Q: The target is an alkylhydroperoxidase from Desulfovibrionaceae: MFLMRTADPESLAPAFPTSSQADPGNGVSLMRRILSASPNLLERIAGLIGHYAHHRTLSPELIAAVNYTVAASRGNTCCEAYNAGRLSRMGMSDDDLAHLVSDDPASPLSPADAALLSFVRRTVDSPDGVTAEDIARLRGLGLDDADIMDATYLGANMLAATVLCKAFYRDEAGRA

The starting binder is a nanobody, numbered sequentially along its chain: EVQLVESGGGLVQAGGSLRLSCVASGIDIELYLIAWYRQPPGNERDWVATIAVDTIEYADSVKGRFTVSRDNAKNTLYLQMNSLEPEDTATYYCWDYDNIIWGQGTLVTVSS

Predicted structure:
Amino acid sequence: MFLMRTADPESLAPAFPTSSQADPGNGVSLMRRILSASPNLLERIAGLIGHYAHHRTLSPELIAAVNYTVAASRGNTCCEAYNAGRLSRMGMSDDDLAHLVSDDPASPLSPADAALLSFVRRTVDSPDGVTAEDIARLRGLGLDDADIMDATYLGANMLAATVLCKAFYRDEAGRA
Amino acid sequence: EVQLVESGGGLVQAGGSLRLSCVASGIDIELYLIAWYRQPPGNERDWVATIAVDTIEYADSVKGRFTVSRDNAKNTLYLQMNSLEPEDTATYYCWDYDNIIWGQGTLVTVSS
């Protein structure tokens, strides 16, 4: 259940004739449903999601993998489940999801994507540990600085999403 | 279940106009990120436009000629295509970002 009103009844109620039958995150990110308590903020965040949705360099698989793995590392079960679902619909098996670690030879990601994922995960955990050698390695795989920044920001954004999910959503047992 | 159904495609002369529709069921289109893509014959799908809540973005190749709009009461997304050229010939698809679901597509043919 949501601890705050998730949407303006006038703006959403007529448009959600069947949404009450599903889980609170069904078909749409739980994050966007939480943000609907502030329509203006939701609008700005929706634009950011659009930037990633048609990104020229970062693959949809990598984007979902960054979100999935960072959410999992932070105990953000709602974002973890949402992104696991997206990865599965992209064709990843449960074994593929288990192998989404950059150094795992069984990784379903390309070598460049796996390296970028590993970099983002390390950077989110220990940003002070980033080195010029890290950046040079990623550039050597064909990534430019904008690509590296976009991927890293995506990981950092999942930390912010984790705060909001844990603060404002509870499962049926009353846990975040 | 989530379904997207495109319609409104057809044959049109260069310089003409068409309006495509994407009717959604099983989702509320207002909160979802929905996009238009097109696949020219023998080519990969190209991004055309995205609507996310009220933020709309267009590919450079269609800016100023194509307009996206949404009718929330009908749960329908529209693509108004003006000043059509032969290179706009493609099968046009709507796409649900969240569920990774494509419509069946509607063919647009622009003759010279």
């Amino acid at each position: 259940m949501f601890l705050m009103r998730t949407a303006d009844p006038e703006s959403l109620a007529p448009a959600f004739p069947t949404s009450s039958q599903a889980d609170p995150g069904n078909g749409v990110s739980l994050m966007r449903r939480i943000l609907s308590a502030s329509p203006n903020l939701l609008e700005r965040i929706a634009g950011l999601i659009g930037h990633y949705a048609h990104h020229r360099t970062l693959s949809p698989e990598l984007i979902a993998a960054v979100n999935y793995t960072v959410a999992a590392s932070r105990g953000n079960t709602c974002c973890e489940a949402y992104n696991a679902g997206r990865l599965s619909r992209m064709g990843m098996s449960d074994d593929d999801l288990a192998h989404l670690v950059s150094d795992d030879p069984a990784s379903p990601l390309s070598p460049a994507d796996a390296a970028l994922l590993s970099f983002v995960r390390r950077t989110v955990d220990s940003p002070d540990g980033v080195t010029a050698e890290d950046i040079a390695r990623l550039r050597g795989l064909g990534l430019d600085d904008a690509d590296i920044m976009d991927a890293t920001y995506l990981g950092a954004n999942m930390l912010a999403a984790t705060v909001l999910c844990k603060a404002f959503y509870r499962d049926e047992a009353g846990r975040a | 279940e989530v379904q997207l159904v495109e319609s409104g495609g057809g044959l049109v002369q260069a310089g003409g106009s068409l309006r495509l529709s994407c009717v959604a069921s099983g989702i509320d289109i207002e909160l979802y990120l929905i996009a238009w893509y097109r696949q020219p014959p023998g080519n990969e799908r190209d991004w055309v436009a995205t609507i996310a809540v009220d933020t709309i973005e267009y590919a450079d190749s269609v800016k100023g000629r194509f307009t996206v709009s949404r009718d929330n009461a009908k749960n329908t997304l529209y693509l108004q295509m003006n000043s059509l050229e032969p290179e706009d010939t493609a099968t046009y698809y709507c796409w649900d970002y969240d569920n990774i679901i494509w419509g069946q597509g509607t063919l647009v043919t622009v003759s010279s």

All structures and binding effects here come from computed models of the interface, not from measurements.

The first round tries T55→Y and D98→F. Binder T55 hydrogen-bonds to the target's E43 backbone, while D98 forms a salt bridge with target R32 and a hydrogen bond with Y82. Does the nanobody bind better with these substitutions?

A: No, it is predicted to bind far worse, and no reliable pose emerges. Phenylalanine can make neither of D98's polar bonds, and either new ring may crowd the interface.

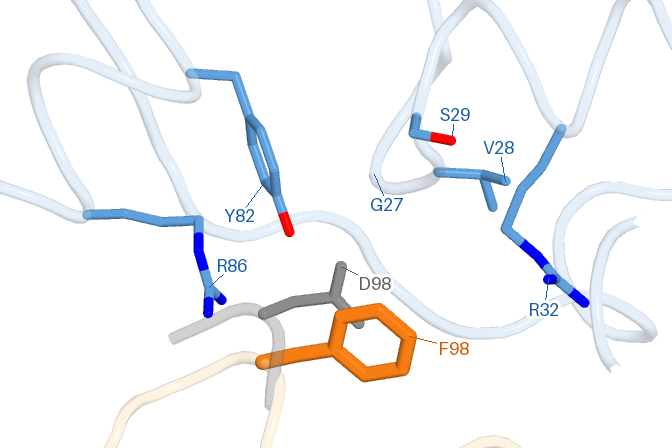
D98→F near target R32, Y82 and R86, with the old side chain gray, the new one orange and target residues blue. Only one of the repeated predictions is pictured each time, with dashes for its possible hydrogen bonds; the description keeps to bonds found in a majority of the models.

Q: Binder E30 grazes target S11, and binder D54 sits near the target's similarly charged E43. What happens to binding with E30→D and D54→S?

A: Predicted binding is roughly unchanged, so the starting design remains the reference. S54 hydrogen-bonds to target E43, while D30 has no lasting contact. Relieving that repulsion apparently gains little, unless the other substitution offsets it.

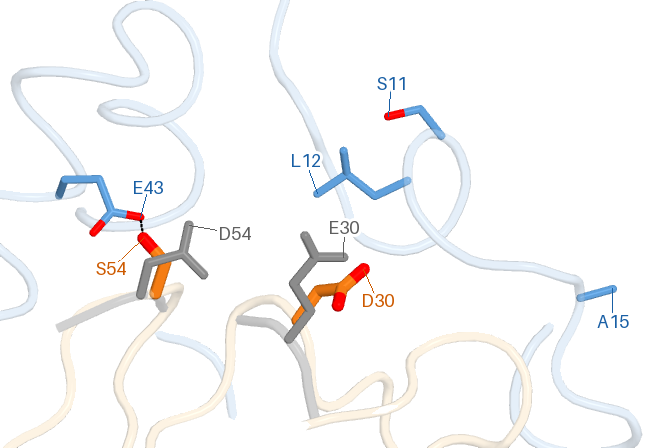
D54→S and E30→D with target S11, L12 and E43.

Q: Binder L33 rests against target I49 and A53, and binder E57 hydrogen-bonds to target H54. Do L33→G and E57→Q damage the interface?

A: Yes, binding is expected to suffer. Q57 keeps the bond and touches target G50, and binder I100 gains contact with target R86, but G33 loses its hold. Stripping away leucine's hydrophobic packing is a plausible cause.

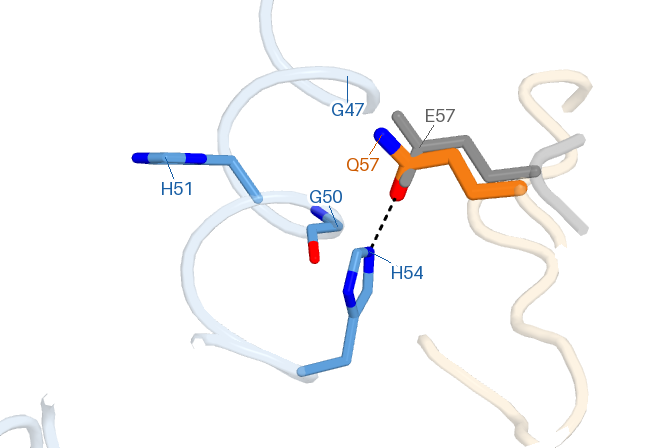
E57→Q beside target G50, H51 and H54.

Q: Binder Y32 hydrogen-bonds to the backbone of target loop N26 to V28, D98 pairs with target R32, and N99 has a backbone hydrogen bond with target R89. What would you anticipate from Y32→V, D98→K and N99→H?

A: A steep predicted decline, with no dependable placement of the binder. Valine lacks tyrosine's reach and hydroxyl, and lysine would bring positive charge toward target R32, so several things may fail together.

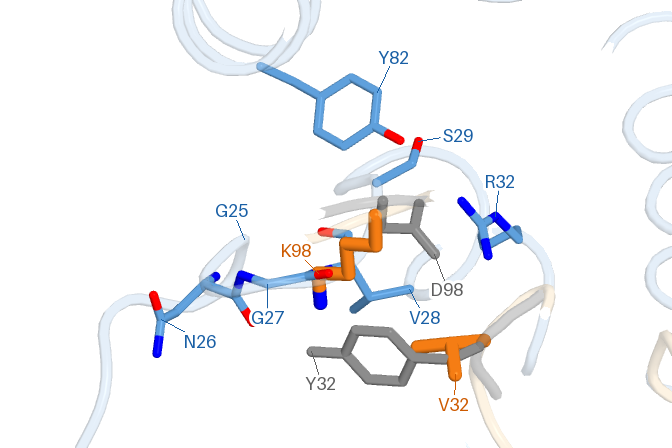
D98→K and Y32→V laid onto the reference pose, near target N26, V28 and R32.

Q: How do E57→Q and D98→N change affinity, given that these acids bond to target H54 and R32, respectively?

A: They are predicted to lower it. Q57 now only brushes the target. N98 still bonds to target Y82 and adds a backbone bond with R89, but the salt bridge is gone. This suggests that charge matters at 98, though Q57 may share the blame.

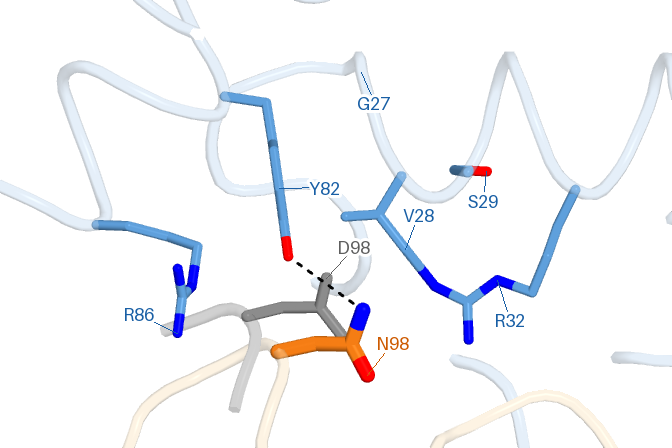
D98→N among target R32, Y82 and R86.

Q: This round combines L33→W, D98→Q and N99→H, at positions touching target I49, R32 and R89, respectively. Is the variant likely to gain or lose affinity?

A: It is expected to lose a great deal. The complex is too uncertain to read contacts from, but tryptophan may overfill leucine's space, and glutamine cannot form a salt bridge.

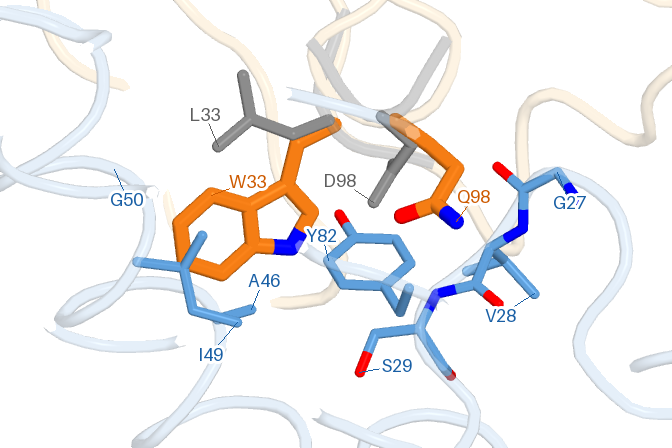
D98→Q and L33→W laid onto the reference pose, near target A46, I49 and Y82.

Q: In the binder's CDR2, T55 touches target E43 and G47, and E57 bonds to target H54. Is binding better with T55→A and E57→M?

A: Yes, the prediction is better, and this becomes the reference. A55 only skims the target, while M57 lies against target G50. Binder Y37 and W47 now hydrogen-bond to target H54, and the repulsion between binder D54 and target E43 disappears, though binder L33 loses target A53. Nonpolar side chains may suit this helix face, where glycine and alanine offer no polar side chains.

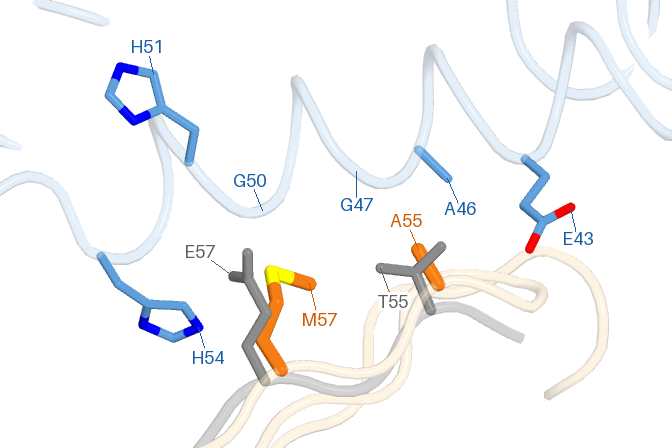
T55→A and E57→M along target E43, G47, G50 and H54.

Q: In that reference, L33 touches target I49, A55 skims target A46, and D98 pairs with target R32. What happens with L33→D, A55→F and D98→G?

A: Modelled binding gets much weaker, and no convincing complex forms. Possible causes are a charge facing hydrophobic I49, a bulky ring against the helix and the missing salt bridge.

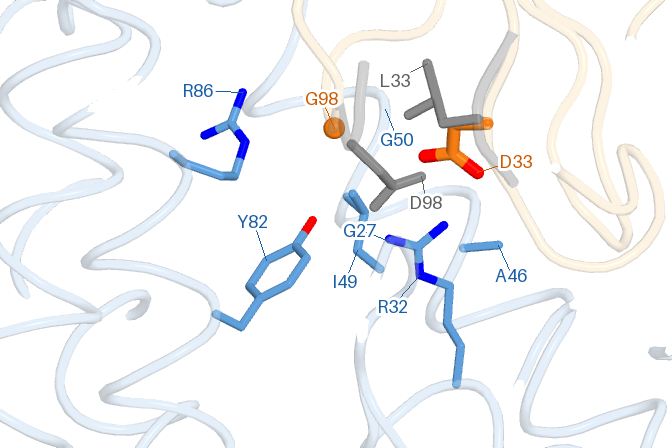
D98→G and L33→D laid onto the reference pose, near target R32, I49 and Y82.

Q: Binder G26 has no stable contact, Y32 holds target G27 and V28, and A52 touches target A46. Can you tell me whether G26→A, Y32→F and A52→R harm the interface?

A: Yes, predicted binding suffers badly. A26 stays unengaged, and F32 lets go of the loop, probably for want of a hydroxyl. R52 still touches target A46 but sits near target R32, where repulsion is likely. Binder W47 also loses its bond to target H54.

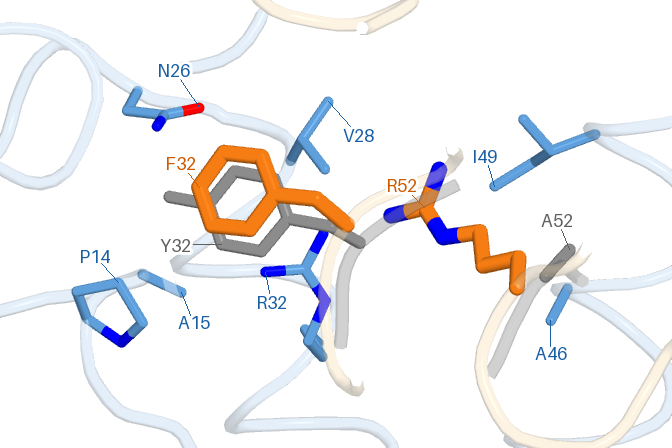
Y32→F and A52→R with target N26, V28, R32 and A46.

Q: What would you expect from L33→P and A52→D, where the current residues meet target I49 and A46?

A: A large decline in computed binding, without a trustworthy pose. Proline may distort the CDR1 backbone, and aspartate may be costly to bury against a nonpolar surface, even with target R32 nearby.

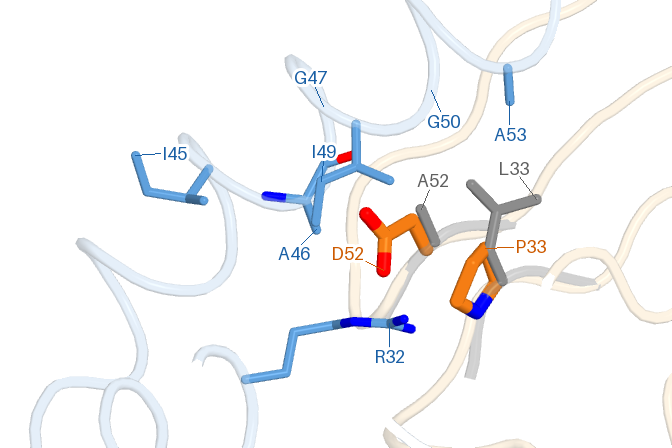
L33→P and A52→D laid onto the reference pose, near target R32, A46 and I49.

Q: Binder D28 touches target L12, and A35 grazes target H54. Binder Y97 lies against target I49, A53 and R86, hydrogen-bonding to the arginine. How do D28→W, A35→Y and Y97→D change affinity?

A: They are predicted to lower it sharply, leaving the binder's position unresolved. Losing Y97's broad aromatic contact could explain this, as could crowding by either new ring.

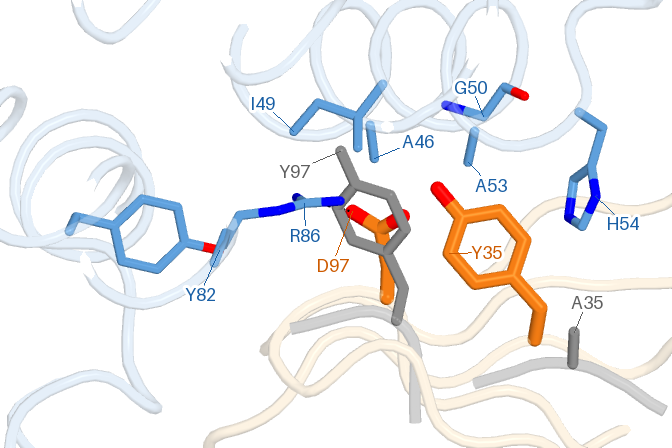
Y97→D and A35→Y with target I49, A53, H54 and R86.

Q: Binder L31 makes a backbone hydrogen bond with target R32, and V53 nestles against target L42 and A46. Would L31→K with V53→F gain or lose affinity?

A: A loss is predicted. K31 contacts target S11 and L12 instead, while F53 keeps target A46 but trades L42 for R32. The new contacts apparently do not repay those given up.

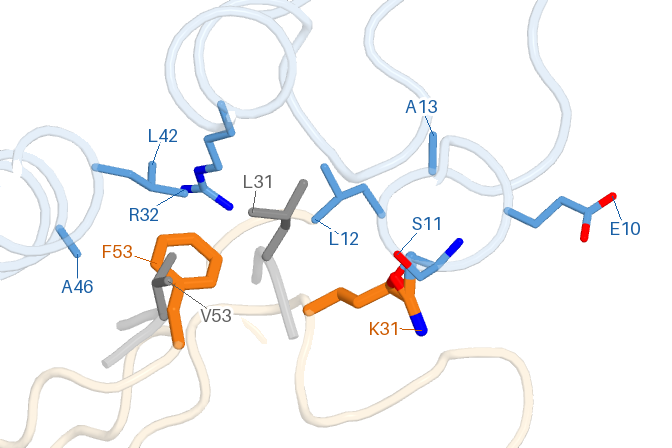
L31→K and V53→F with target S11, L12, R32 and L42.

Q: Binder I34 makes no consistent contact, and D54 now leans on target E43. Does the nanobody bind better with I34→L and D54→G?

A: No, it is predicted to bind about the same, and neither is kept. L34 remains out of contact and G54 just brushes target E43, suggesting that neither side chain contributes much.

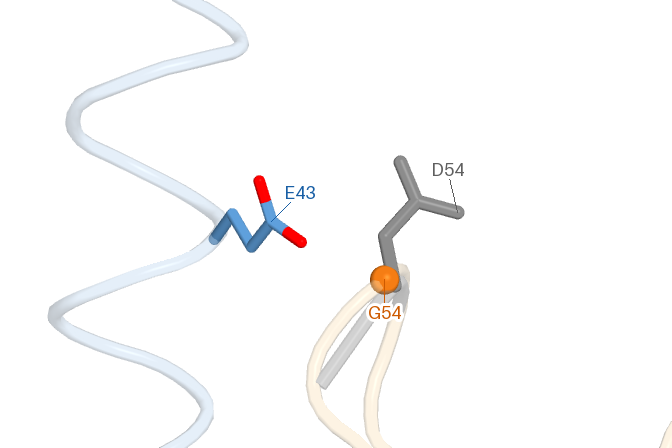
D54→G beside target E43.

Q: Binder V53 meets target L42 and A46, D98 pairs with target R32, and I100 lies across target R86, R89 and M90. What happens with V53→F, D98→S and I100→Y?

A: Predicted binding weakens. F53 adds target R32, but binder A52 and D54 lose their packing. S98 keeps target Y82 without the salt bridge, and Y100 retains only target M90. Again, bonding to Y82 seems insufficient at 98, although the other losses may contribute.

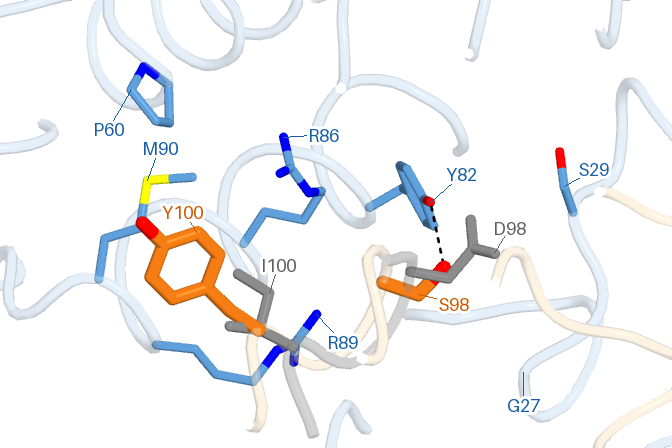
D98→S and I100→Y with target Y82, R86, R89 and M90.

Q: Binder D28 touches target L12, N99 has its backbone bond with target R89, and I100 covers target R86, R89 and M90. Do D28→I, N99→D and I100→V damage the interface?

A: No, they are expected to benefit binding, and all three join the reference. Each keeps the same partners, so the contacts do not explain the gain. Isoleucine may better suit hydrophobic L12, and D99 may complement the target's nearby arginines.

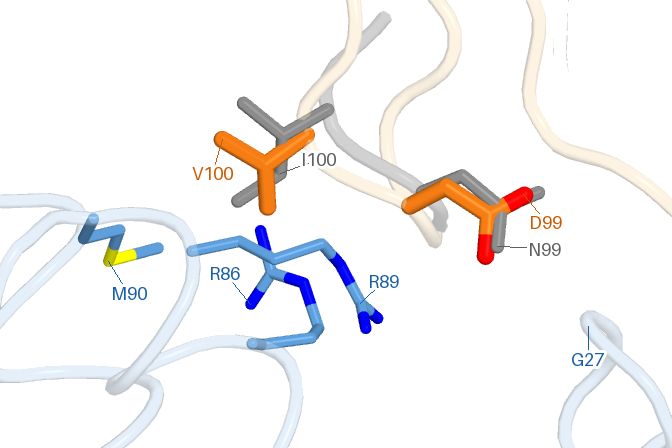
I100→V and N99→D with target R86, R89 and M90.

Q: Binder Y32 grips target N26 to V28, D98 bonds to target R32 and Y82, and V100 covers target R86, R89 and M90. What do you anticipate from Y32→T, D98→I and V100→Y?

A: A severe predicted decline, with no credible bound arrangement. Threonine is probably too short for the loop, isoleucine cannot pair with arginine, and tyrosine may fit poorly at 100.

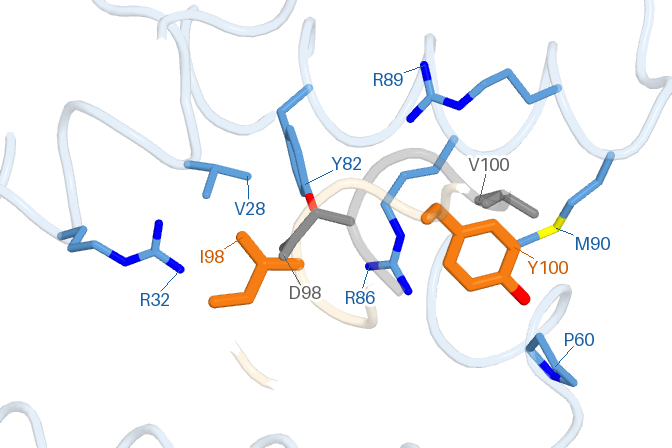
D98→I and V100→Y laid onto the reference pose, near target R32, Y82 and M90.

Q: Binder A55 now rests on target A46, and D99 has the backbone bond with target R89. How do the reversions A55→T and D99→N change affinity?

A: They probably lower it, by the predictions. T55 bonds to the target backbone at E43 and N99 at G27, while binder L31 loses contact with target R33. This suggests that a nonpolar 55, an acidic 99 or both outweigh those hydrogen bonds.

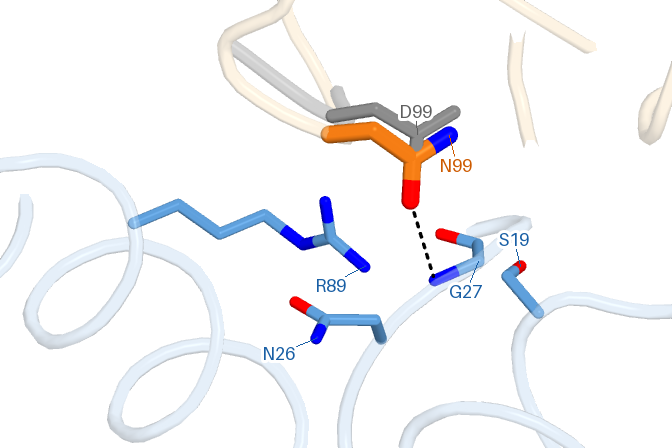
D99→N with target N26, G27 and R89.

Q: Binder A52 and A55 both touch target A46. Is a variant with A52→I and A55→V likely to gain or lose affinity?

A: It is predicted to gain, and becomes the reference. I52 reaches target R32, A46 and I49, while V55 meets target E43 and A46. These branched, uncharged side chains probably fill space that the alanines leave open.

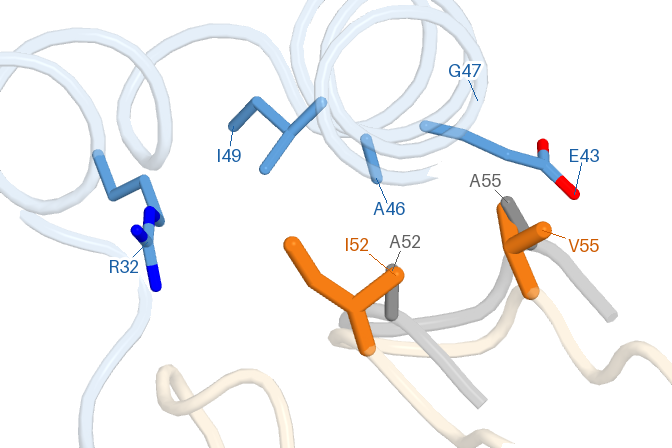
A55→V and A52→I against target R32, E43, A46 and I49.

Q: Which design comes out best overall?

A: This last one, predicted to bind far better than the start. It carries D28→I, A52→I, T55→V, E57→M, N99→D and I100→V: EVQLVESGGGLVQAGGSLRLSCVASGIIIELYLIAWYRQPPGNERDWVATIIVDVIMYADSVKGRFTVSRDNAKNTLYLQMNSLEPEDTATYYCWDYDDVIWGQGTLVTVSS

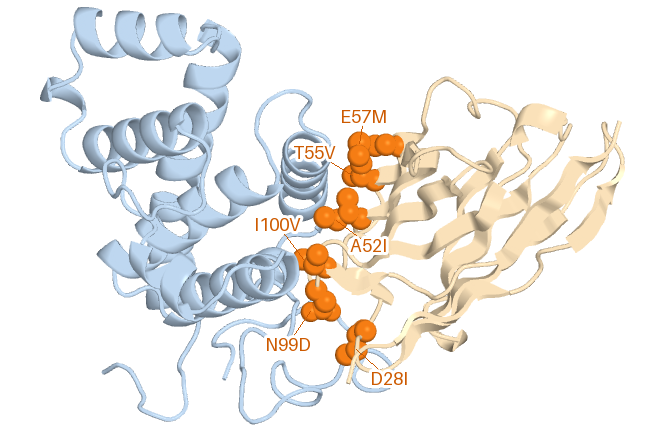
The final complex, with the target pale blue, the binder pale orange and side chains that differ from the start as orange spheres.

Q: What does this target want from a binder?

A: The predictions favor polar anchors beside fitted hydrophobic packing, though substitutions come in groups, so individual roles are inferred. The binder's anchors are D98 for target R32 and Y82, Y32 for the target's N26 to V28 loop, and Y97 for target A53 and R86. Along the target helix from L42 to G50, they favor moderately sized nonpolar side chains: binder L33, I52, V53, V55 and M57. They also favor keeping L31, alongside a hydrophobic residue at 28, an acid at 99 and a compact aliphatic one at 100 against target R86, R89 and M90.

Binder position 54 appears tolerant. The predictions argue against removing the charge at 98, replacing either anchoring tyrosine or L33, putting a charge at 52, and placing aromatic rings at 53, 55 or 100.